User: The target is subunit F of the V-type ATP synthase from a Candidatus Bathyarchaeota archaeon, possibly just one domain of it.

Target sequence: MPGRIVVIADEETCTLFRLAGIGETYSVADPGEARRIVEQLEKGEDYILALVSERIASSMEGFEDLAVNLKMVTLIAFPDRRGAPTKATDTLREIVKRAIGFEVAV

Starting minibinder: SDDDEEDAKKVVELFRIAVKAARLVIDGGNEDEVKKLLVEYFKVAEELSDPDDSLFYIGLEILLKALEIARKRKNQ

The two are predicted to dock like this:
């Protein structure tokens, strides 16, 4: 089944995803513009997985209602760079390693 | 420096692994395929000279969400 991945985030994050192989990125700061982009993608003929920064997603009025009503677009929110503390990162790494059965090599 | 260049390459590799997980979501990939990507993700992350990188968090969240989606498909 054909489908596209798009990124909706700040320019720095979009650049990293372009380097990683996603050519369709939307650099926005305005949650209204981000909402409009999602609505336009929904009107298309392709399935879309939209990776949206959490800062933009949390600023969209009606984000959860939008997300549940979309048929062509699936939204995944990810944290922006400014909100990721060091201690939380270490805890998440250990939680995930235990969840998937990966043992720490020491 | 050589360490900075190697870390930049590894950050891009982390994002490439996260993109592979996102493609599995679109393609209907199973839980085991996503778990394999998570293992690969952590192996690359352990090679970074500077482990305190918010960029690790971005890819990790995408992978965890992809795993959740794959698990829901299996448990339907």
């Amino acid at each position: 089944m054909p489908g596209r991945i798009v990124v909706i985030a700040d320019e720095e994050t979009c650049t990293l995803f372009r380097l990683a192989g996603i050519g369709e990125t939307y650099s926005v700061a305005d949650p209204g513009e981000a909402r409009r982009i999602v609505e336009q993608l929904e009107k298309g003929e392709d399935y879309i997985l939209a990776l949206v920064s959490e800062r933009i997603a949390s600023s969209m009025e009606g984000f959860e209602d939008l997300a549940v009503n979309l048929k062509m677009v699936t939204l995944i929110a990810f944290p922006d760079r400014r909100g990721a503390p060091t201690k939380a990162t270490d805890t998440l790494r250990e939680i995930v390693k235990r969840a998937i059965g990966f043992e720490v090599a020491v | 420096s050589d360490d900075d260049e190697e870390d930049a390459k590894k950050v891009v590799e982390l994002f490439r692994i996260a993109v592979k997980a996102a493609r599995l979501v679109i393609d209907g990939g199973n839980e085991d395929e996503v778990k394999k990507l998570l293992v690969e993700y952590f192996k690359v992350a352990e090679e970074l000279s500077d482990p305190d990188d918010s960029l690790f968090y971005i890819g990790l969240e995408i992978l965890l969400k992809a795993l959740e989606i794959a698990r829901k498909r299996k448990n339907q």

What is the site like?

Expert: It is largely hydrophobic. The binder's first helix lies along target Ile5, Leu16, Phe17 and Leu49, its second meets target Val96 and Ile100, and its third runs past target Phe78, Arg81 and Leu92. All structures and binding changes here come from computer prediction rather than experiment.

User: What happens to the binder with Val19Leu and Ile69Tyr?

Expert: Val19 rests against target Phe17 and Ile22, while Ile69 only grazes target Ile76. The mutant falls far behind the start in the prediction and has no reliable pose. Both side chains grow, so crowding is plausible, though either could be responsible.

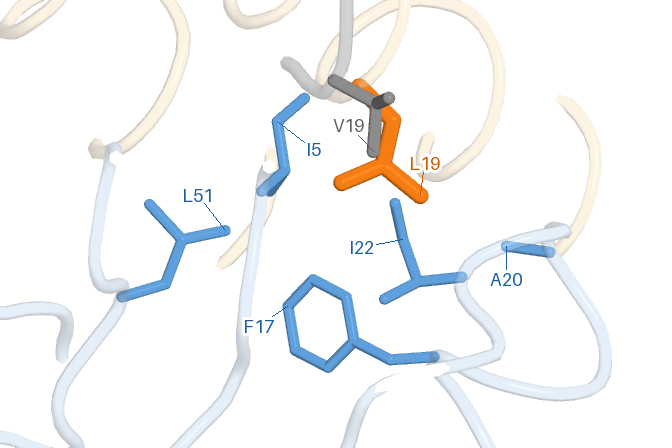
Val19Leu near target Phe17 and Ile22, with the old side chain gray, the new one orange and target residues blue. Dashes in these pictures mark polar contacts in a single prediction; the description keeps to bonds found in a majority of the models.

User: What about Phe15Tyr with Phe56Tyr?

Expert: Phe15 contacts target Leu16 and Phe17, and Phe56 leans on target Arg93. The predicted loss is large. Tyr15 keeps its partners, but Tyr56 moves to target Leu92 as the binder shifts. An added hydroxyl may be costly to bury against nonpolar neighbors.

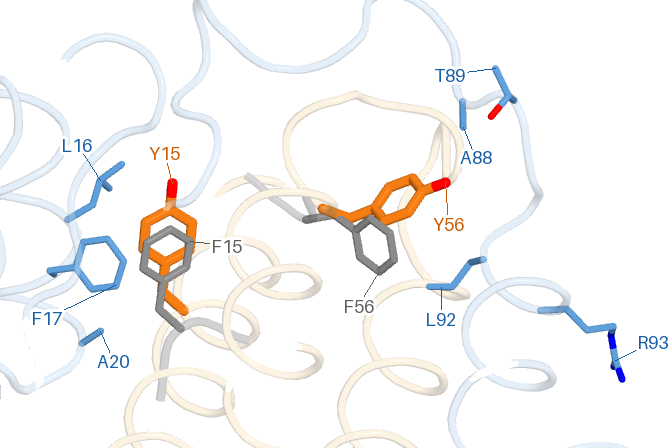
Phe15Tyr and Phe56Tyr with target Leu16, Phe17, Leu92 and Arg93.

User: And Asp2Pro with Glu61Thr?

Expert: Asp2 has no lasting contact, and Glu61 touches target Pro79. This mutant comes out ahead in the prediction and becomes the running best, so both mutations carry forward. Thr61 reaches target Phe78 as well as Pro79, although binder Lys65 loses a hydrogen bond to the target backbone. A small, uncharged residue probably suits this nonpolar spot, but Pro2, still off the interface, could contribute.

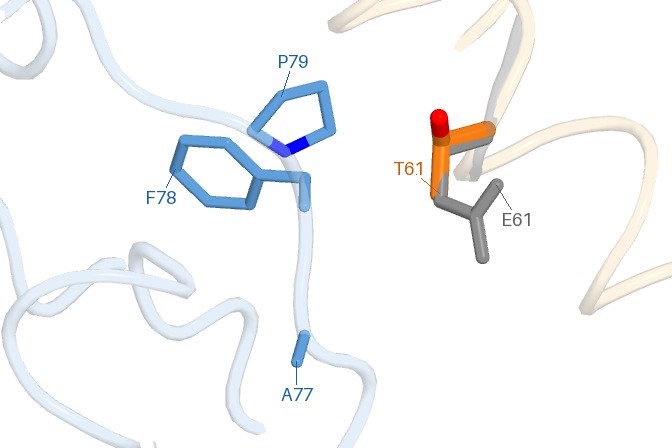
Glu61Thr beside target Ala77, Phe78 and Pro79.

User: How do Asp4Ser, Phe15Ser and Arg16Gln fare?

Expert: Asp4 is off the interface, Phe15 covers target Leu16 and Phe17, and Arg16 meets target Ala20. Together they score far below the running best. Gln16 keeps its partner, but Ser15 no longer reaches target Phe17, and binder Leu55 leaves target Leu16. Removing the ring likely leaves a hydrophobic patch poorly covered.

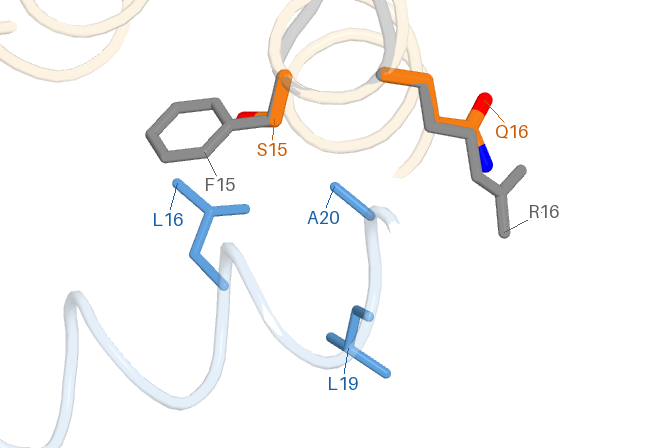
Phe15Ser and Arg16Gln near target Leu16, Leu19 and Ala20.

User: Suppose the mutations are Asp4Ala, Phe15Arg and Ala22Val?

Expert: Besides the free Asp4 and the ring on target Leu16 and Phe17, this changes Ala22, which sits against target Ile5. The calculation strongly disfavors it, finding no dependable pose. A charge on the hydrophobic patch or extra bulk at position 22 could each explain that.

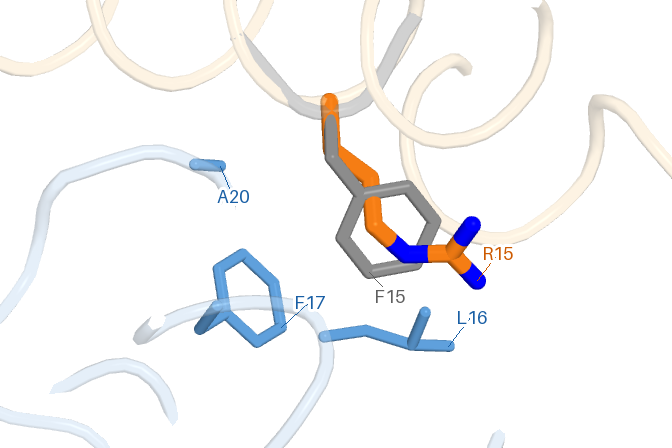
Phe15Arg overlaid on the earlier pose, with target Leu16, Phe17 and Ala20.

User: What do Asp4Asn, Phe15Leu and Arg23His do?

Expert: Asp4 and Phe15 start as before; Arg23 touches target Ile5 and hydrogen-bonds to the backbone of target Gly3. The mutant scores below the running best. Leu15 holds both of the ring's partners, but His23 lacks the hydrogen bond, and the binder shifts, pulling its Val25 off target Leu49. Both shorter side chains may anchor the first helix less well.

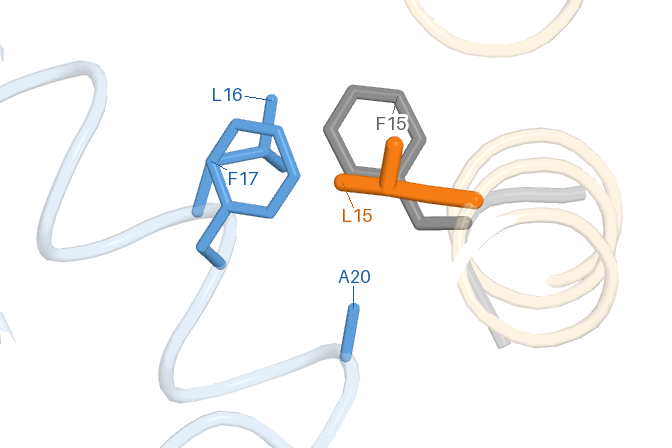
Phe15Leu against target Leu16, Phe17 and Ala20.

User: How about Ala8Leu, Phe15Met and Leu55Met?

Expert: Ala8 makes no regular contact. Phe15 and Leu55 share target Leu16, and also touch target Phe17 and Arg81 respectively. The result is a predicted loss. Met55 keeps its partners, Met15 retains only target Phe17, and the first helix loosens from target Ile5 and Leu49. Flexible methionine may replace a flat ring imperfectly.

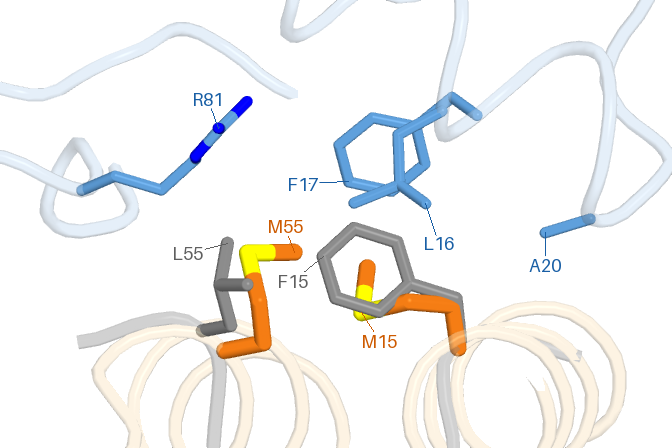
Phe15Met and Leu55Met with target Leu16, Phe17 and Arg81.

User: What comes of Glu5His, Ile58Leu and Ile62Val?

Expert: Glu5 lies outside the interface, while both isoleucines press on target Phe17 and Phe78. The combination is predicted to be very damaging. The binder shifts: Leu58 keeps both rings and adds target Asp80, but Val62 trades them for target Leu51. Side-chain shape seems to matter here, beyond hydrophobicity alone.

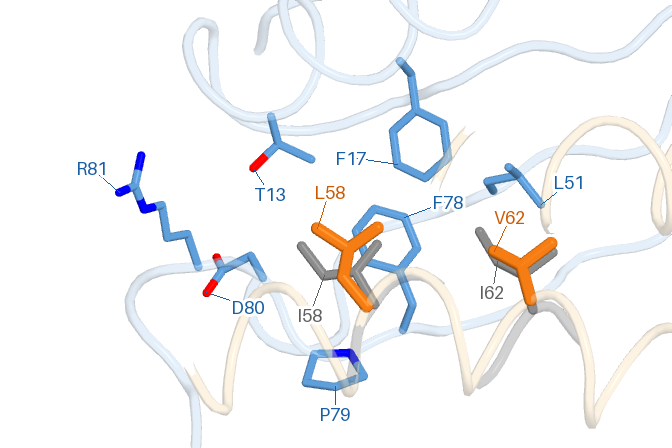
Ile58Leu and Ile62Val around target Phe17, Leu51, Phe78 and Asp80.

User: And Glu5Gln with Tyr57Trp?

Expert: Glu5 has no partner, and in the running best Tyr57 just brushes target Pro79. The pair comes out behind in the prediction. Trp57 spreads over target Pro79, Ala84, Pro85, Leu92 and Ile95, so the contacts do not explain the loss.

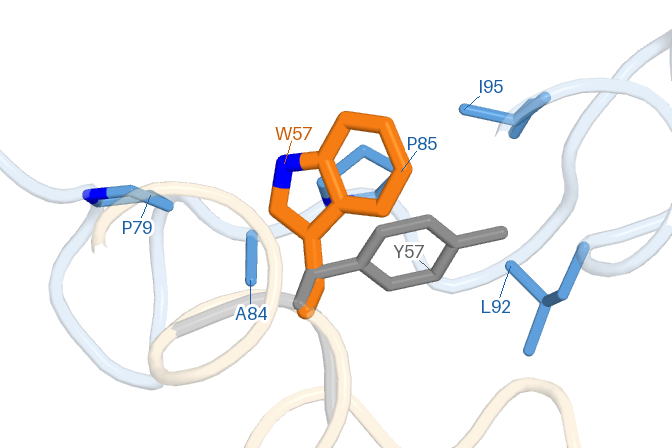
Tyr57Trp among target Pro79, Ala84, Pro85, Leu92 and Ile95.

User: What does the prediction make of Ala22Glu and Ile26Trp?

Expert: Both original residues touch target Ile5, and Ile26 also meets target Gly3, Arg4 and Leu49. The mutant scores far below the running best, without a trustworthy pose. These target strands probably leave little room for a charged group or a bulky ring.

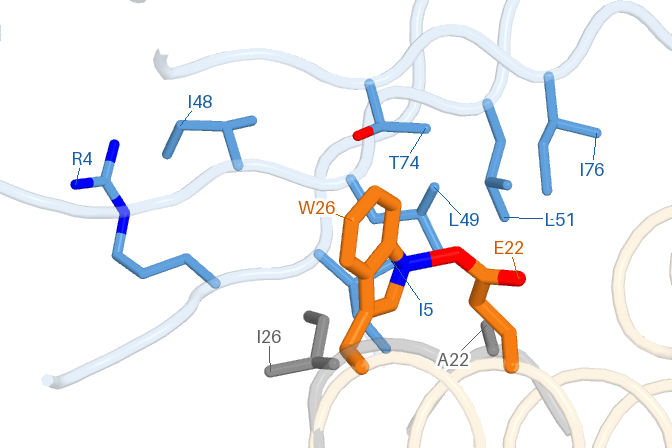
Ala22Glu and Ile26Trp overlaid on the earlier pose, near target Ile5 and Leu49.

User: What about Val19Ile with Ile26Val?

Expert: Val19 contacts target Phe17, Ala20 and Ile22; Ile26 spans target Gly3, Arg4, Ile5 and Leu49. A large predicted loss follows. Ile19 keeps its partners, Val26 retains only target Gly3 and Leu49, and binder Ala22, Val25 and Ile62 lose contacts. Added bulk at 19 may lift the helix, though the mutations are not separated.

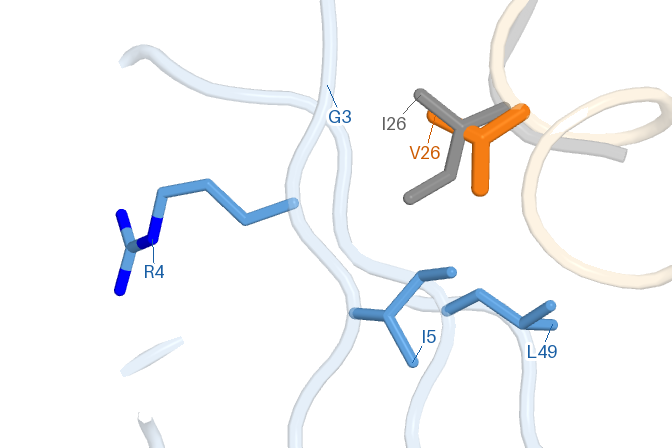
Ile26Val beside target Gly3, Arg4, Ile5 and Leu49.

User: How does Phe15Tyr do alongside Tyr57Phe?

Expert: Phe15 lies on target Leu16 and Phe17, and Tyr57 skims target Pro79. This is heavily disfavored by the calculation. Tyr15 keeps its partners and Phe57 gains target Pro85 and Leu92, so the contacts give no clear cause. Both Tyr15 mutants fare badly, which casts suspicion on that hydroxyl.

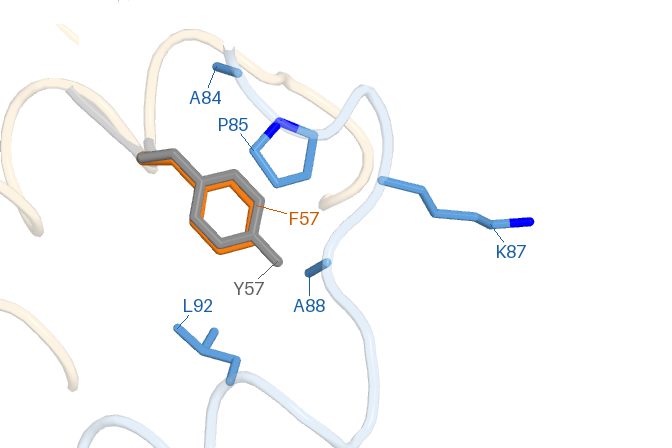
Tyr57Phe near target Ala84, Pro85 and Leu92.

User: What happens with Ala22Arg, Arg23Ala and Val25Glu?

Expert: Ala22 and Arg23 touch target Ile5, Arg23 hydrogen-bonds to target Gly3, and Val25 meets target Leu49. The mutant lands far behind in the prediction, its placement uncertain. Putting charges against nonpolar strand residues while removing a hydrogen-bond donor is a likely cause.

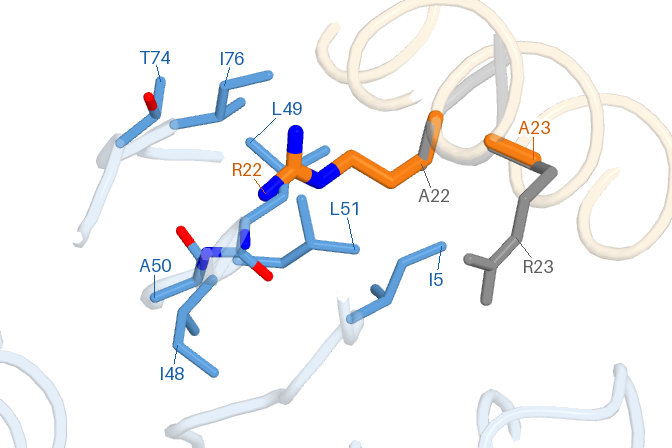
Ala22Arg and Arg23Ala overlaid on the earlier pose, near target Ile5 and Leu49.

User: And Asp4Glu, Arg16Lys and Ser54Pro?

Expert: Asp4 is free, Arg16 touches target Ala20, and Ser54 touches target Arg81. The calculation favors this mutant, which becomes the running best with all its mutations carried forward. Lys16 and Pro54 keep those partners, but the binder shifts, bringing its Phe42 onto target Lys97 and Phe102, and its Lys43 onto target Phe102. Proline may steady the start of the third helix, though no mutation can be credited alone.

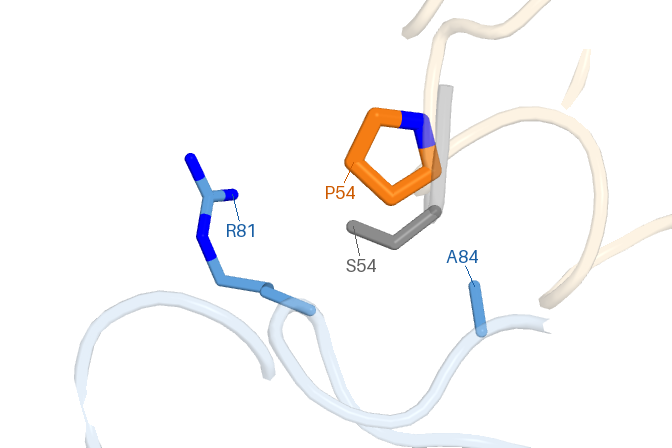
Ser54Pro beside target Arg81 and Ala84.

User: How do Leu24Ala, Ile26Val and Tyr57Pro compare?

Expert: Leu24 has no stable partner, and Ile26 spans target Gly3, Arg4, Ile5 and Leu49. Tyr57 now rests on target Ala84, Pro85 and Thr89, hydrogen-bonding to target Thr89 and Arg93. The mutant scores below the running best. In a shifted pose, Val26 loses target Arg4 and Ile5, and Pro57 merely grazes target Pro79. Proline cannot supply tyrosine's hydrogen bonds and may strain the helix here.

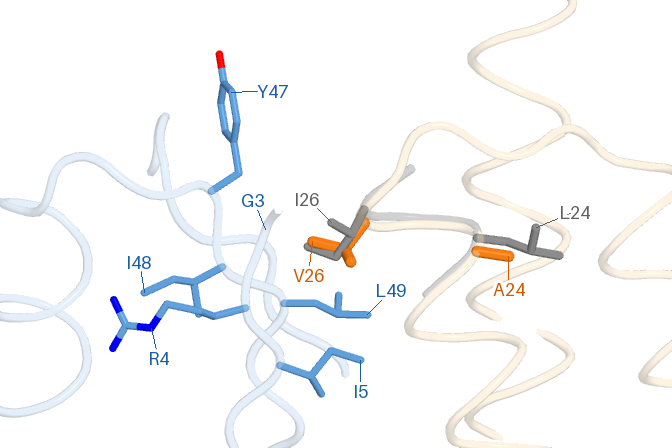
Ile26Val and Leu24Ala with target Gly3, Arg4, Ile5 and Leu49.

User: What about Val12Leu, Ile26Val and Asn30Thr?

Expert: Val12 touches target Leu19, Ile26 sits on the same strands, and loop residue Asn30 is free. The set is predicted to be tolerated, about level with the running best, which stays. Leu12 adds target Ala20 and Val26 keeps target Gly3, Ile5 and Leu49, while binder Phe42 and Lys43 leave target Phe102. Gains may offset losses, and Val26 is evidently not always costly.

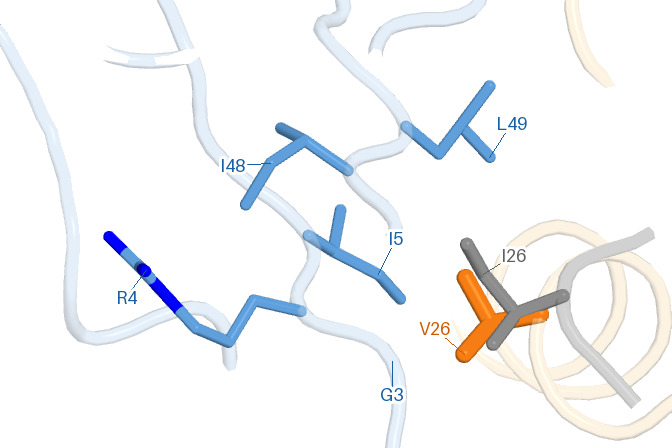
Ile26Val against target Gly3, Ile5 and Leu49.

User: How do Asp52Arg, Tyr57Asn and Ile58Phe fare?

Expert: Asp52 sits near the like-charged target Asp90, Tyr57 hydrogen-bonds to target Thr89 and Arg93, and Ile58 contacts target Phe17 and Phe78. The predicted loss is large. Arg52 finds no partner, Asn57 keeps the bond to target Thr89 but not Arg93, and Phe58 retains both rings. Binder Arg23 and Leu55 also lose contacts, suggesting that the altered third helix seats poorly.

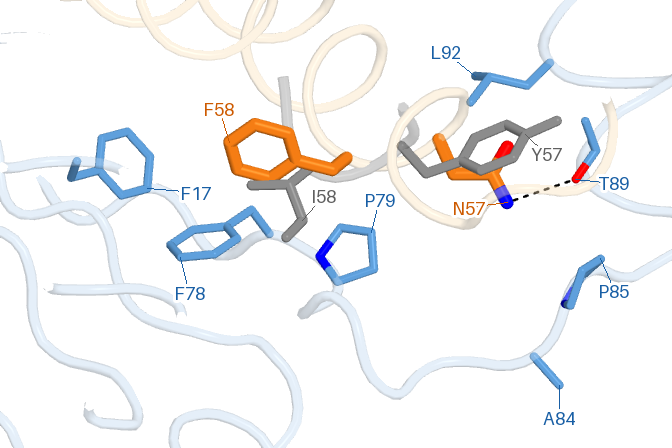
Tyr57Asn and Ile58Phe with target Phe17, Phe78, Thr89 and Leu92.

User: Which design is best overall?

Expert: The one carrying Asp2Pro, Asp4Glu, Arg16Lys, Ser54Pro and Glu61Thr. It scores above the start, with a confidently predicted interface.

Final sequence: SPDEEEDAKKVVELFKIAVKAARLVIDGGNEDEVKKLLVEYFKVAEELSDPDDPLFYIGLTILLKALEIARKRKNQ

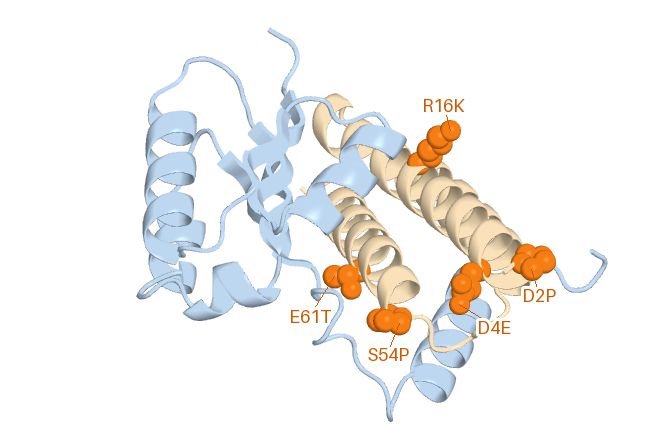
The final complex, target pale blue and binder pale orange, with side chains changed from the start as orange spheres.

User: What does this target want from a binder?

Expert: The predictions favor closely fitted hydrophobic side chains around target Phe17: binder Phe15, Val19, Ile58 and Ile62. Against target Ile5 and Leu49, they favor a small residue at 22, aliphatic ones at 25 and 26, and Arg23 reaching the target backbone.

The best model also places Pro54 by target Arg81, compact Thr61 by target Phe78, and Tyr57 within hydrogen-bonding reach of target Thr89 and Arg93. On the second helix, Phe42 covers target Val96, Ile100 and Phe102, while Glu46 forms a salt bridge with target Lys97, though neither was mutated.

The calculations argue against replacing Phe15 or Tyr57, enlarging positions 19 and 22, or putting charges against the nonpolar strands. Because mutations came in groups, each of these preferences is an inference.